Target, a four-helix bundle protein from the Bacteroidota/Chlorobiota group: MDDRFYTYSFEKLEVWQAARNFKKTIYQITRSFPKEEIFGLTSQIRRSVGSITSNLAEGSGRASDKERAHFTNIAYSSGLETIDHLITAFDLKYVSDEMYVELRIKLDEILNKLNSLYKYQIGRDENLKNLDK
Starting binder, an 82-residue three-helix minibinder: DDDHDNNLIDALLARMAADGATYEERAATLERVRDILRSHLDALESDGDGSSSPANKRRARRLRRMLARSEEIMEQLEAEHQ

Co-folded model of the target and the binder:
């Protein structure tokens, strides 16, 4: 029998898949941060990057596009917080120059996709409201 | 905004200057950064119809500006080293 795990809709979102891979990278690089950061920058950046994927997952379980857009916006805000933490990691020399550039480019792409998803969700909600007769 | 497009490369420059990086260290770092930027630009532009979207065009312009800034700096480093 060719049974597989059920795949929920959020797992198919391109932006969720990109954010999942980015989160893995963040977890990998923060393993080499100094131990005094375990409850500081390491914890903070892991939490903010994790919030990107978790808010997309939570939004996918909501019934309306307005509610989904709200969680997409929270994911976007978590992405901005992750930028702030990356700048700190760069300033403190916890990441190499090359790694910092790579991470900023990837996160900017994720933020662009989140913004596009948000606009799609808000636009769909507005169109449904305007279709009543 | 041109200032936003230049922040990443200029931050790297400030870091390398503060660290007292040698010519060889600066050149190697900039070449690796240029490779990263080119890889992202190539991926973005090789996506056929996707490369024509306003968002992708804006991203491509940002990457090209960062590449141009990094090239300008490489030329300055080479001239000063000579």
């Amino acid at each position: 029998m060719d049974d597989r795990f059920y795949t929920y809709s959020f797992e198919k979102l391109e932006v969720w898949q990109a954010a999942r891979n980015f989160k893995k990278t963040i977890y990998q690089i923060t393993r080499s941060f100094p131990k005094e950061e375990i409850f500081g920058l390491t914890s903070q950046i892991r939490r903010s990057v994790g919030s990107i994927t978790s808010n997309l997952a939570e939004g996918s379980g909501r019934a309306s596009d307005k509610e989904r857009a709200h969680f997409t916006n929270i994911a976007y805000s978590s992405g901005l917080e992750t930028i702030d933490h990356l700048i700190t990691a760069f300033d403190l020399k916890y990441v190499s120059d090359e790694m910092y550039v790579e991470l900023r480019i990837k996160l900017d792409e994720i933020l662009n996709k989140l913004n596009s998803l948000y606009k799609y969700q808000i636009g769909r909600d507005e169109n449904l409201k305007n279709l009543d007769k | 905004d041109d200032d936003h497009d230049n922040n990443l490369i200029d931050a790297l420059l400030a870091r390398m200057a503060a660290d007292g990086a040698t010519y060889e260290e600066r050149a190697a770092t900039l070449e690796r950064v240029r490779d990263i930027l080119r890889s992202h630009l190539d991926a973005l532009e090789s996506d056929g119809d996707g490369s024509s979207s306003p968002a992708n065009k804006r991203r491509a312009r940002r990457l090209r500006r960062m590449l141009a800034r990094s090239e300008e700096i490489m030329e300055q480093l080479e001239a000063e080293h000579q």

The binder addressed a mostly helical surface of the target, running from Asp97 to Lys119, together with Phe90 and the nearby loop residues Lys93, Val95 and Ser96. This surface mixed greasy patches (Phe90, Val101, Ile105) with acidic residues (Asp97, Glu98, Glu102, Asp108, Glu109) and some basic ones. In the starting model, binder helix 1 met it through Leu8, Leu12, Arg15 and Asp19, helix 2 through Thr29, Arg32, Val33, Ile36 and His40, and helix 3 through Arg59 and Leu63. Structures and outcomes alike were computed; no experiment stands behind them. Each round tested one or two swaps on the template, the best design so far.

The first round made the swap His40Phe on binder helix 2. His40 had hydrogen-bonded to target Glu102 and rested against Ile105 and Lys106. The binding verdict was a large predicted worsening, so the template stood. The model gave no reliable placement for Phe40. Phenylalanine keeps an aromatic ring but cannot hydrogen-bond through its side chain, so the loss of the Glu102 bond probably mattered.

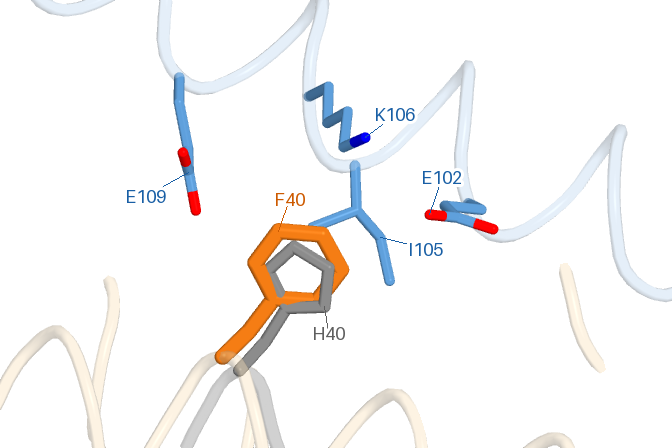
His40Phe near target Glu102, Ile105, Lys106 and Glu109, with the old side chain in gray, the new one in orange and the target in blue. In every panel, a dashed line is a polar contact in that particular model; the description keeps to bonds found in a majority of the models.

The next round made the swap Arg15Asp on helix 1. Arg15 had paired with target Asp97, hydrogen-bonded to the backbone of Phe90, and lain against Phe90 and Lys93. The swap was flagged as a possible loss of affinity, and the template was kept. Asp15 still touched Phe90 and formed a salt bridge with Lys93, but it now sat near Asp97 with the same charge, a likely source of the predicted penalty.

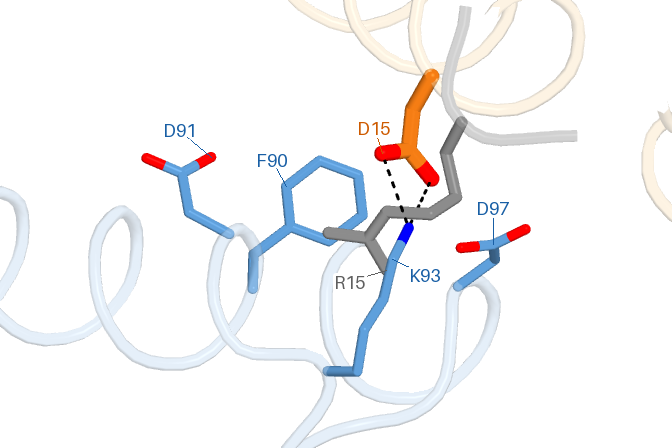
Arg15Asp beside target Phe90, Asp91, Lys93 and Asp97.

The swap Leu8Met followed, also on helix 1, where Leu8 had touched target Tyr100, Val101 and Arg104. The computed read was probably a loss in affinity, and Leu8 stayed. No dependable contacts were modelled for Met8. Both side chains are hydrophobic, so greasiness alone does not explain the result; the longer, more flexible methionine may have fitted less well.

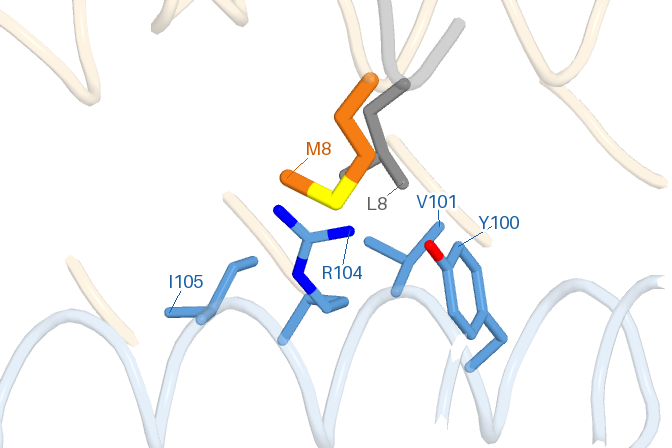
Leu8Met beside target Tyr100, Val101, Arg104 and Ile105.

Position 15 was then revisited with Arg15Ala, which replaced the same arginine and its contacts with Phe90, Lys93 and Asp97. The swap was predicted likely to disfavor complex formation, and it was not carried forward. The new pose was too uncertain to read, but alanine has neither the charge to pair with Asp97 nor the reach of arginine, which probably accounts for the loss.

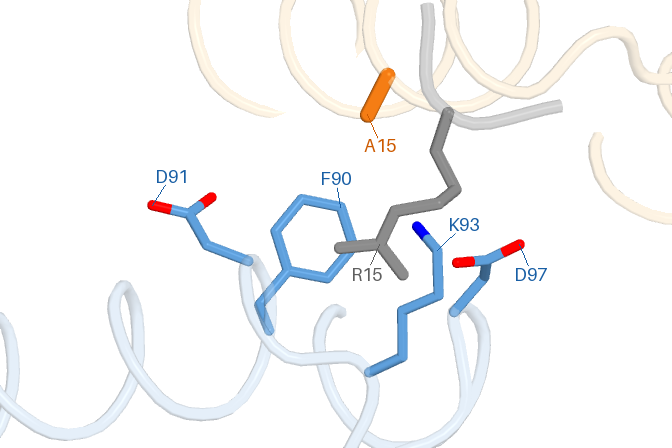
Arg15Ala beside target Phe90, Asp91, Lys93 and Asp97.

His40Met returned to helix 2 and to the histidine that bonded to target Glu102 and touched Ile105 and Lys106. Grafting it onto the template was predicted to loosen the grip on the target by a large margin, and His40 remained. Met40 had no trustworthy modelled pose. Like phenylalanine, methionine offers bulk without histidine's hydrogen-bonding ability, a plausible common cause.

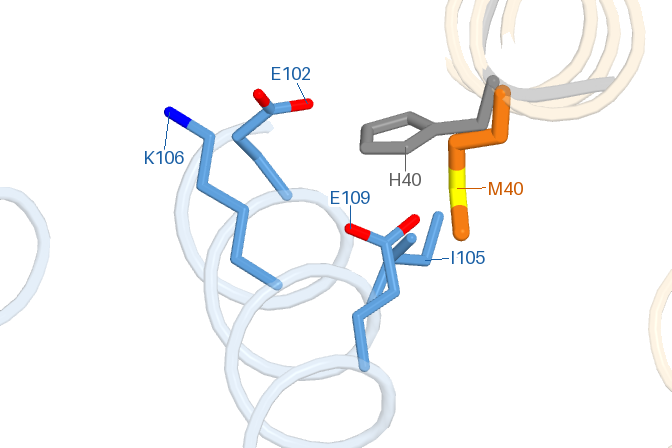
His40Met, laid onto the earlier design's pose, near target Glu102, Ile105, Lys106 and Glu109.

Two swaps came together in the following round: Arg32Glu on helix 2 and Arg59Asn on helix 3. Arg32 had formed a salt bridge with target Glu98, and Arg59 had rested against Glu109. The predicted verdict was steady, and the template did not change. Glu32 stayed near Glu98 without the salt bridge, while Asn59 kept Glu109 and added a hydrogen bond to Asn112. Elsewhere, Arg15 exchanged its salt bridge with Asp97 for one with Asp91, Thr29 lost Asp97, Ala55 reached Lys113, and Arg58 hydrogen-bonded to Ser116. Gains and losses may have offset each other, but the pair cannot be separated.

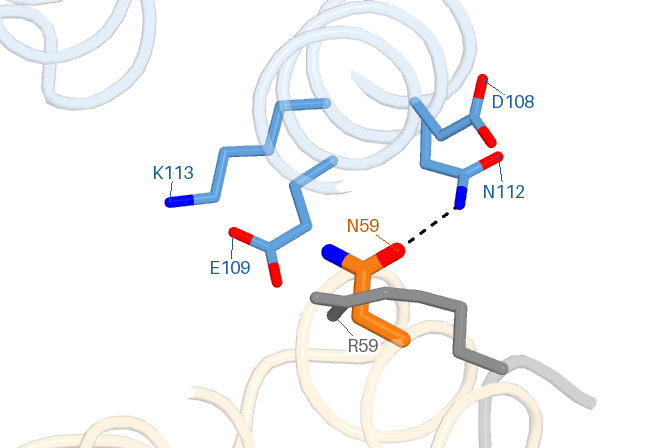
Arg59Asn beside target Asp108, Glu109, Asn112 and Lys113.

Leu12His came next, on helix 1. Leu12 had sat against target Phe90, Asp97 and Val101. The swap was flagged as a possible affinity loss, and a large one, so Leu12 was retained. The model could not place His12 with confidence. A polar ring probably suited the greasy contacts with Phe90 and Val101 poorly.

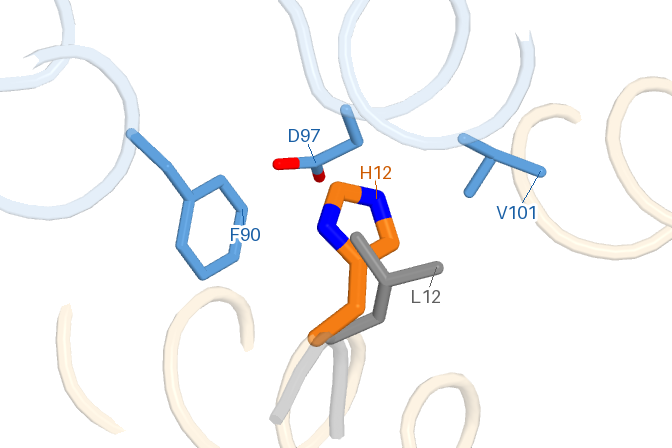
His12 in place of Leu12, laid onto the earlier design's pose, near target Phe90, Asp97 and Val101.

Arg32Lys tested the helix 2 position that faced target Glu98, which Arg32 both touched and paired with by charge. The computed read was probably no real difference, and the template was unchanged. Lys32 kept the contact and the salt bridge, consistent with a positive charge being enough here.

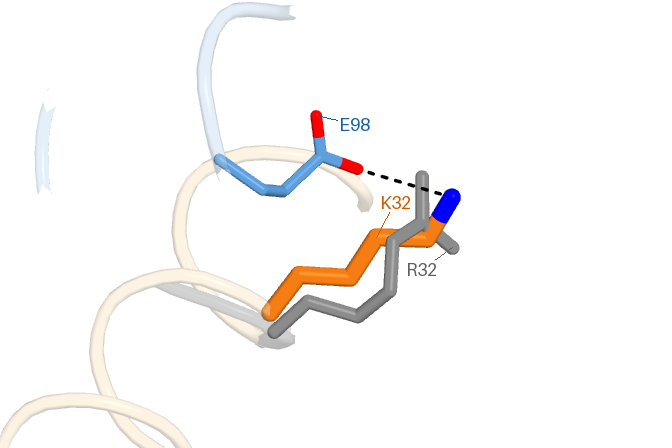
Arg32Lys beside target Glu98.

The next round paired Leu8Ile on helix 1 with Ser70Asn on helix 3. Leu8 had touched target Tyr100, Val101 and Arg104; Ser70 had no steady contact with the target. Together the swaps were predicted likely to favor complex formation, and both entered the template. Ile8 kept only Arg104, and Asn70 still met nothing steadily. The contacts therefore do not explain the gain, nor can it be assigned to either swap.

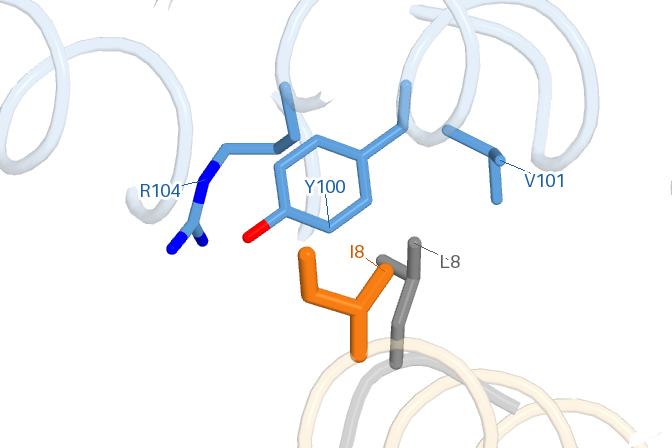
Leu8Ile beside target Tyr100, Val101 and Arg104.

On this new template, Val33Trp on helix 2 was combined with Ala55Glu on helix 3. Val33 had rested against target Val101, while Ala55 had no steady target contact. Grafting the pair on was predicted to loosen the binder's grip greatly, and neither swap was kept. Neither new residue had a dependable pose. Tryptophan is far larger than valine and may have been too bulky beside Val101, though the glutamate's share is unknown.

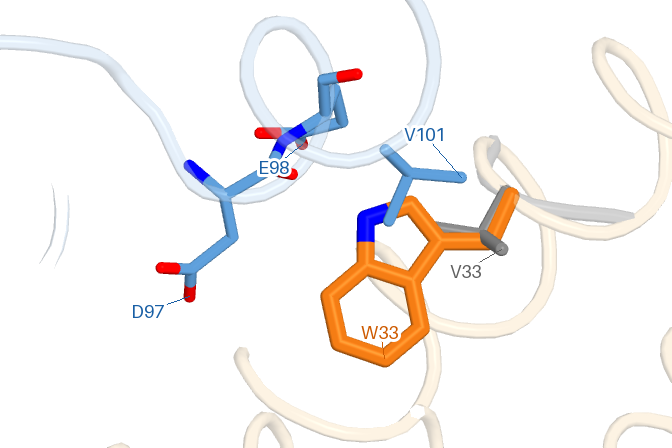
Val33Trp, laid onto the earlier design's pose, near target Asp97, Glu98 and Val101.

Val33Ala and His40Lys, both on helix 2, were tried together. Val33 touched target Val101; His40 hydrogen-bonded to Glu102 and also met Ile105 and Lys106. The modelled verdict was much worse, and the template held. No new contacts could be read with confidence. Alanine offers less greasy surface than valine, and lysine brings a positive charge near Lys106; either could have contributed.

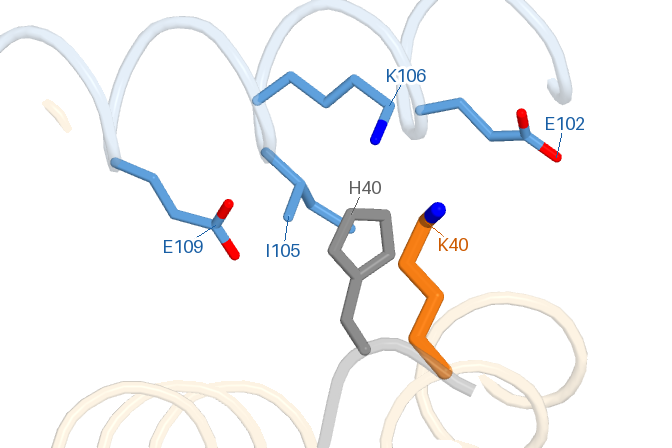
His40Lys near target Glu102, Ile105, Lys106 and Glu109.

Met66Ser changed a helix 3 residue that only grazed target Ile105. It was flagged as a possible affinity loss, and Met66 stayed. Ser66 had no steady target contact. Arg59 gained Asn112, but Ile36 lost Glu102. Replacing a greasy side chain with a small polar one near Ile105 may have cost more than the slight original contact suggests.

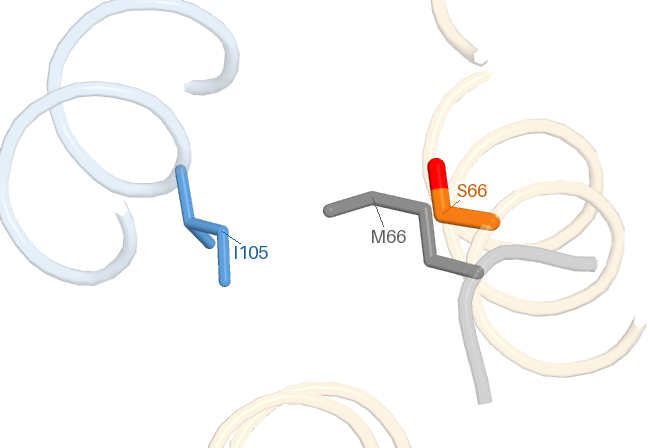
Met66Ser near target Ile105.

Leu12Arg then altered the helix 1 leucine, which in this template touched target Asp97 and Val101. The computed read was probably a loss in affinity, again a large one, and the template was kept. Arg12 had no reliable pose. Although Asp97 lies nearby, any attraction to it evidently did not rescue the model; a long charged side chain probably fitted poorly beside Val101.

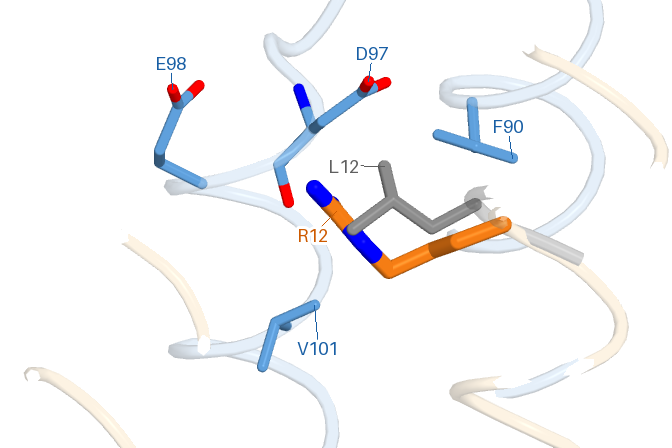
Leu12Arg near target Phe90, Asp97, Glu98 and Val101.

Arg59Gln went into helix 3, where Arg59 had rested against target Glu109. The swap was predicted likely to favor complex formation, and it joined the template. Gln59 kept Glu109 and added hydrogen bonds to Asn112 and to the backbone of Ile105, while Ala55 now touched Asn112. The uncharged, polar glutamine probably owed its advantage to those added bonds.

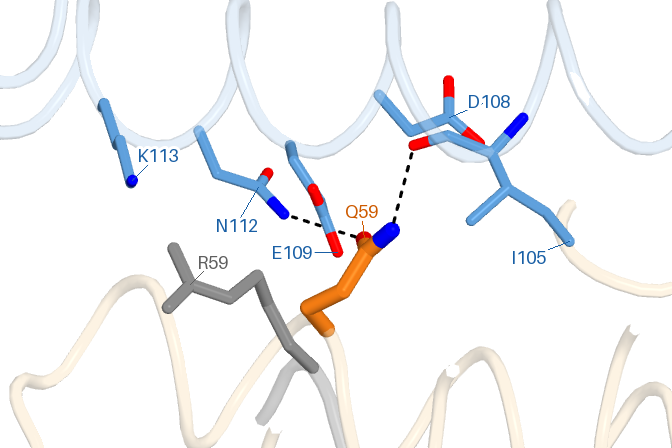
Arg59Gln beside target Ile105, Asp108, Glu109, Asn112 and Lys113.

Arg15Glu on helix 1 was joined with Leu37Lys on helix 2. Arg15 held target Asp97 and the Phe90 backbone and lay against Phe90 and Lys93; Leu37 made only slight contact with Val101 and Ile105. Grafting both onto the template was predicted to loosen its grip severely, and both were dropped. Neither had a trustworthy pose. Glutamate reverses the charge that paired with Asp97, a likely part of the problem, but Lys37 may have added to it.

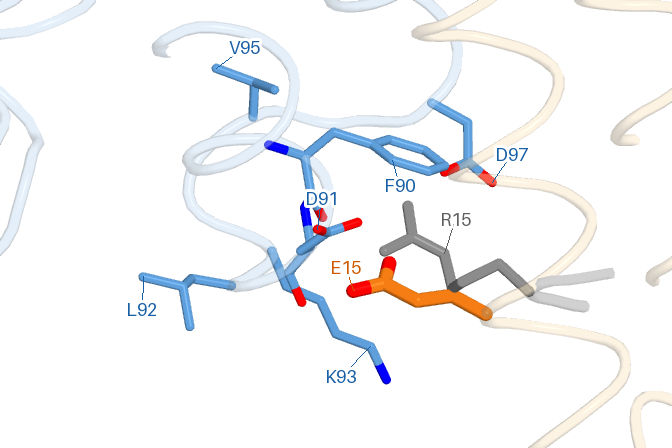
Arg15Glu, laid onto the earlier design's pose, near target Phe90, Asp91, Leu92, Lys93, Val95 and Asp97.

Arg15Thr changed the same arginine alone. The binding verdict was a predicted worsening, and Arg15 remained. Thr15 touched only Phe90, losing the salt bridge with Asp97, the backbone hydrogen bond and the contact with Lys93. A short, uncharged side chain probably could not replace them.

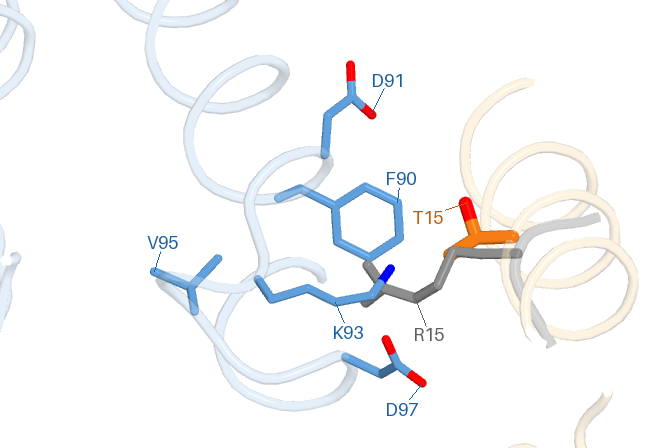
Arg15Thr beside target Phe90, Asp91, Lys93, Val95 and Asp97.

Thr29Tyr altered helix 2, where Thr29 had touched target Asp97. It was flagged as a possible affinity loss of large size, and the template stood. Tyr29 met Glu98 instead of Asp97. The much bulkier aromatic ring may have been hard to accommodate.

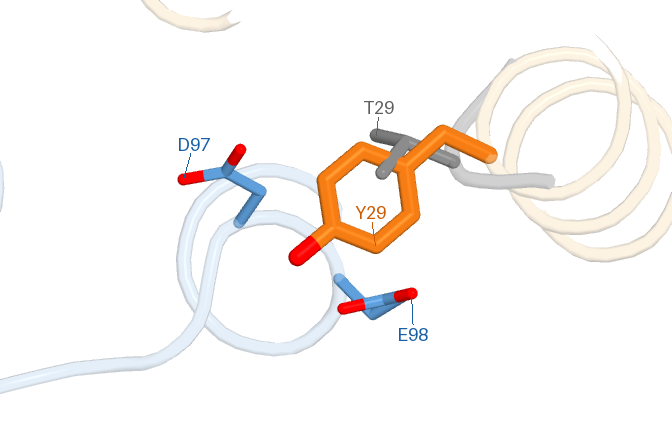
Thr29Tyr beside target Asp97 and Glu98.

Ser51Ala lay in a binder loop, and Ser51 had no steady target contact. The computed read was probably no real difference, and serine was kept. Ala51 also met nothing steadily, although Leu37 gained Ile105. A small change away from the interface would be expected to matter little.

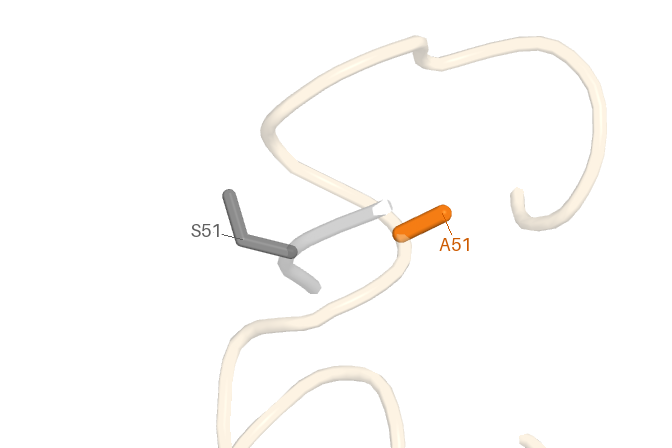
Ser51Ala, with the old binder laid onto the new pose; no target residue is close enough to be drawn.

Leu12Val returned to helix 1, where Leu12 touched target Phe90, Asp97 and Val101. The swap was predicted likely to favor complex formation, and it was carried forward. Val12 kept Phe90 and Asp97 but gave up Val101, which Ile8 now met. Arg15 added a hydrogen bond to the backbone of Val95 while losing Lys93, and Leu37 reached Ile105. The smaller hydrophobic side chain may have let its neighbors settle better.

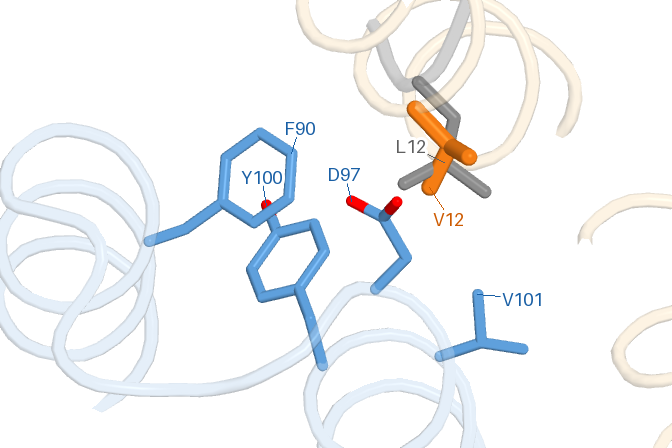
Leu12Val beside target Phe90, Asp97, Tyr100 and Val101.

The last template was the best design overall, predicted to be far better than the start. It carried Leu8Ile, Leu12Val, Arg59Gln and Ser70Asn.

Final binder: DDDHDNNIIDAVLARMAADGATYEERAATLERVRDILRSHLDALESDGDGSSSPANKRQARRLRRMLARNEEIMEQLEAEHQ

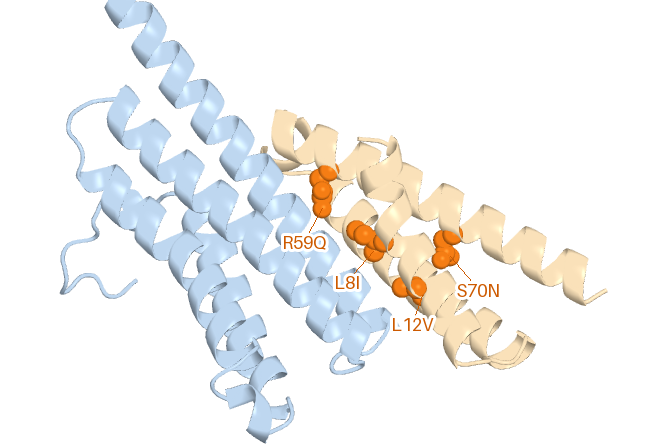
The final complex, with the target in pale blue, the binder in pale orange and the side chains that differ from the start as orange spheres.

The predictions favored a binder that matched the target's greasy and charged patches separately. On helix 1, position 12 called for a compact hydrophobic side chain against Phe90: valine did better than leucine, while histidine and arginine failed badly. Position 8 also appeared to suit a hydrophobic residue, but methionine did worse than leucine, and isoleucine's benefit was never separated from Ser70Asn. Position 15 favored arginine, which paired with Asp97; aspartate, alanine and threonine all did worse, as did glutamate when joined with Leu37Lys.

On helix 2, position 40 favored histidine, bonded to Glu102, over phenylalanine and methionine; lysine failed only in company with Val33Ala. Valine at position 33 looked worth keeping against Val101, though both of its replacements were tested in pairs. Position 29 favored small threonine over bulky tyrosine. Position 32 accepted arginine or lysine opposite Glu98, and even glutamate was tolerated alongside Arg59Asn.

On helix 3, position 59 favored an uncharged polar side chain, glutamine, that could bond to Asn112 and the Ile105 backbone, and position 66 favored methionine over serine. The main things to avoid were polar or charged residues at position 12, loss of the positive charge at position 15, and added bulk at position 29.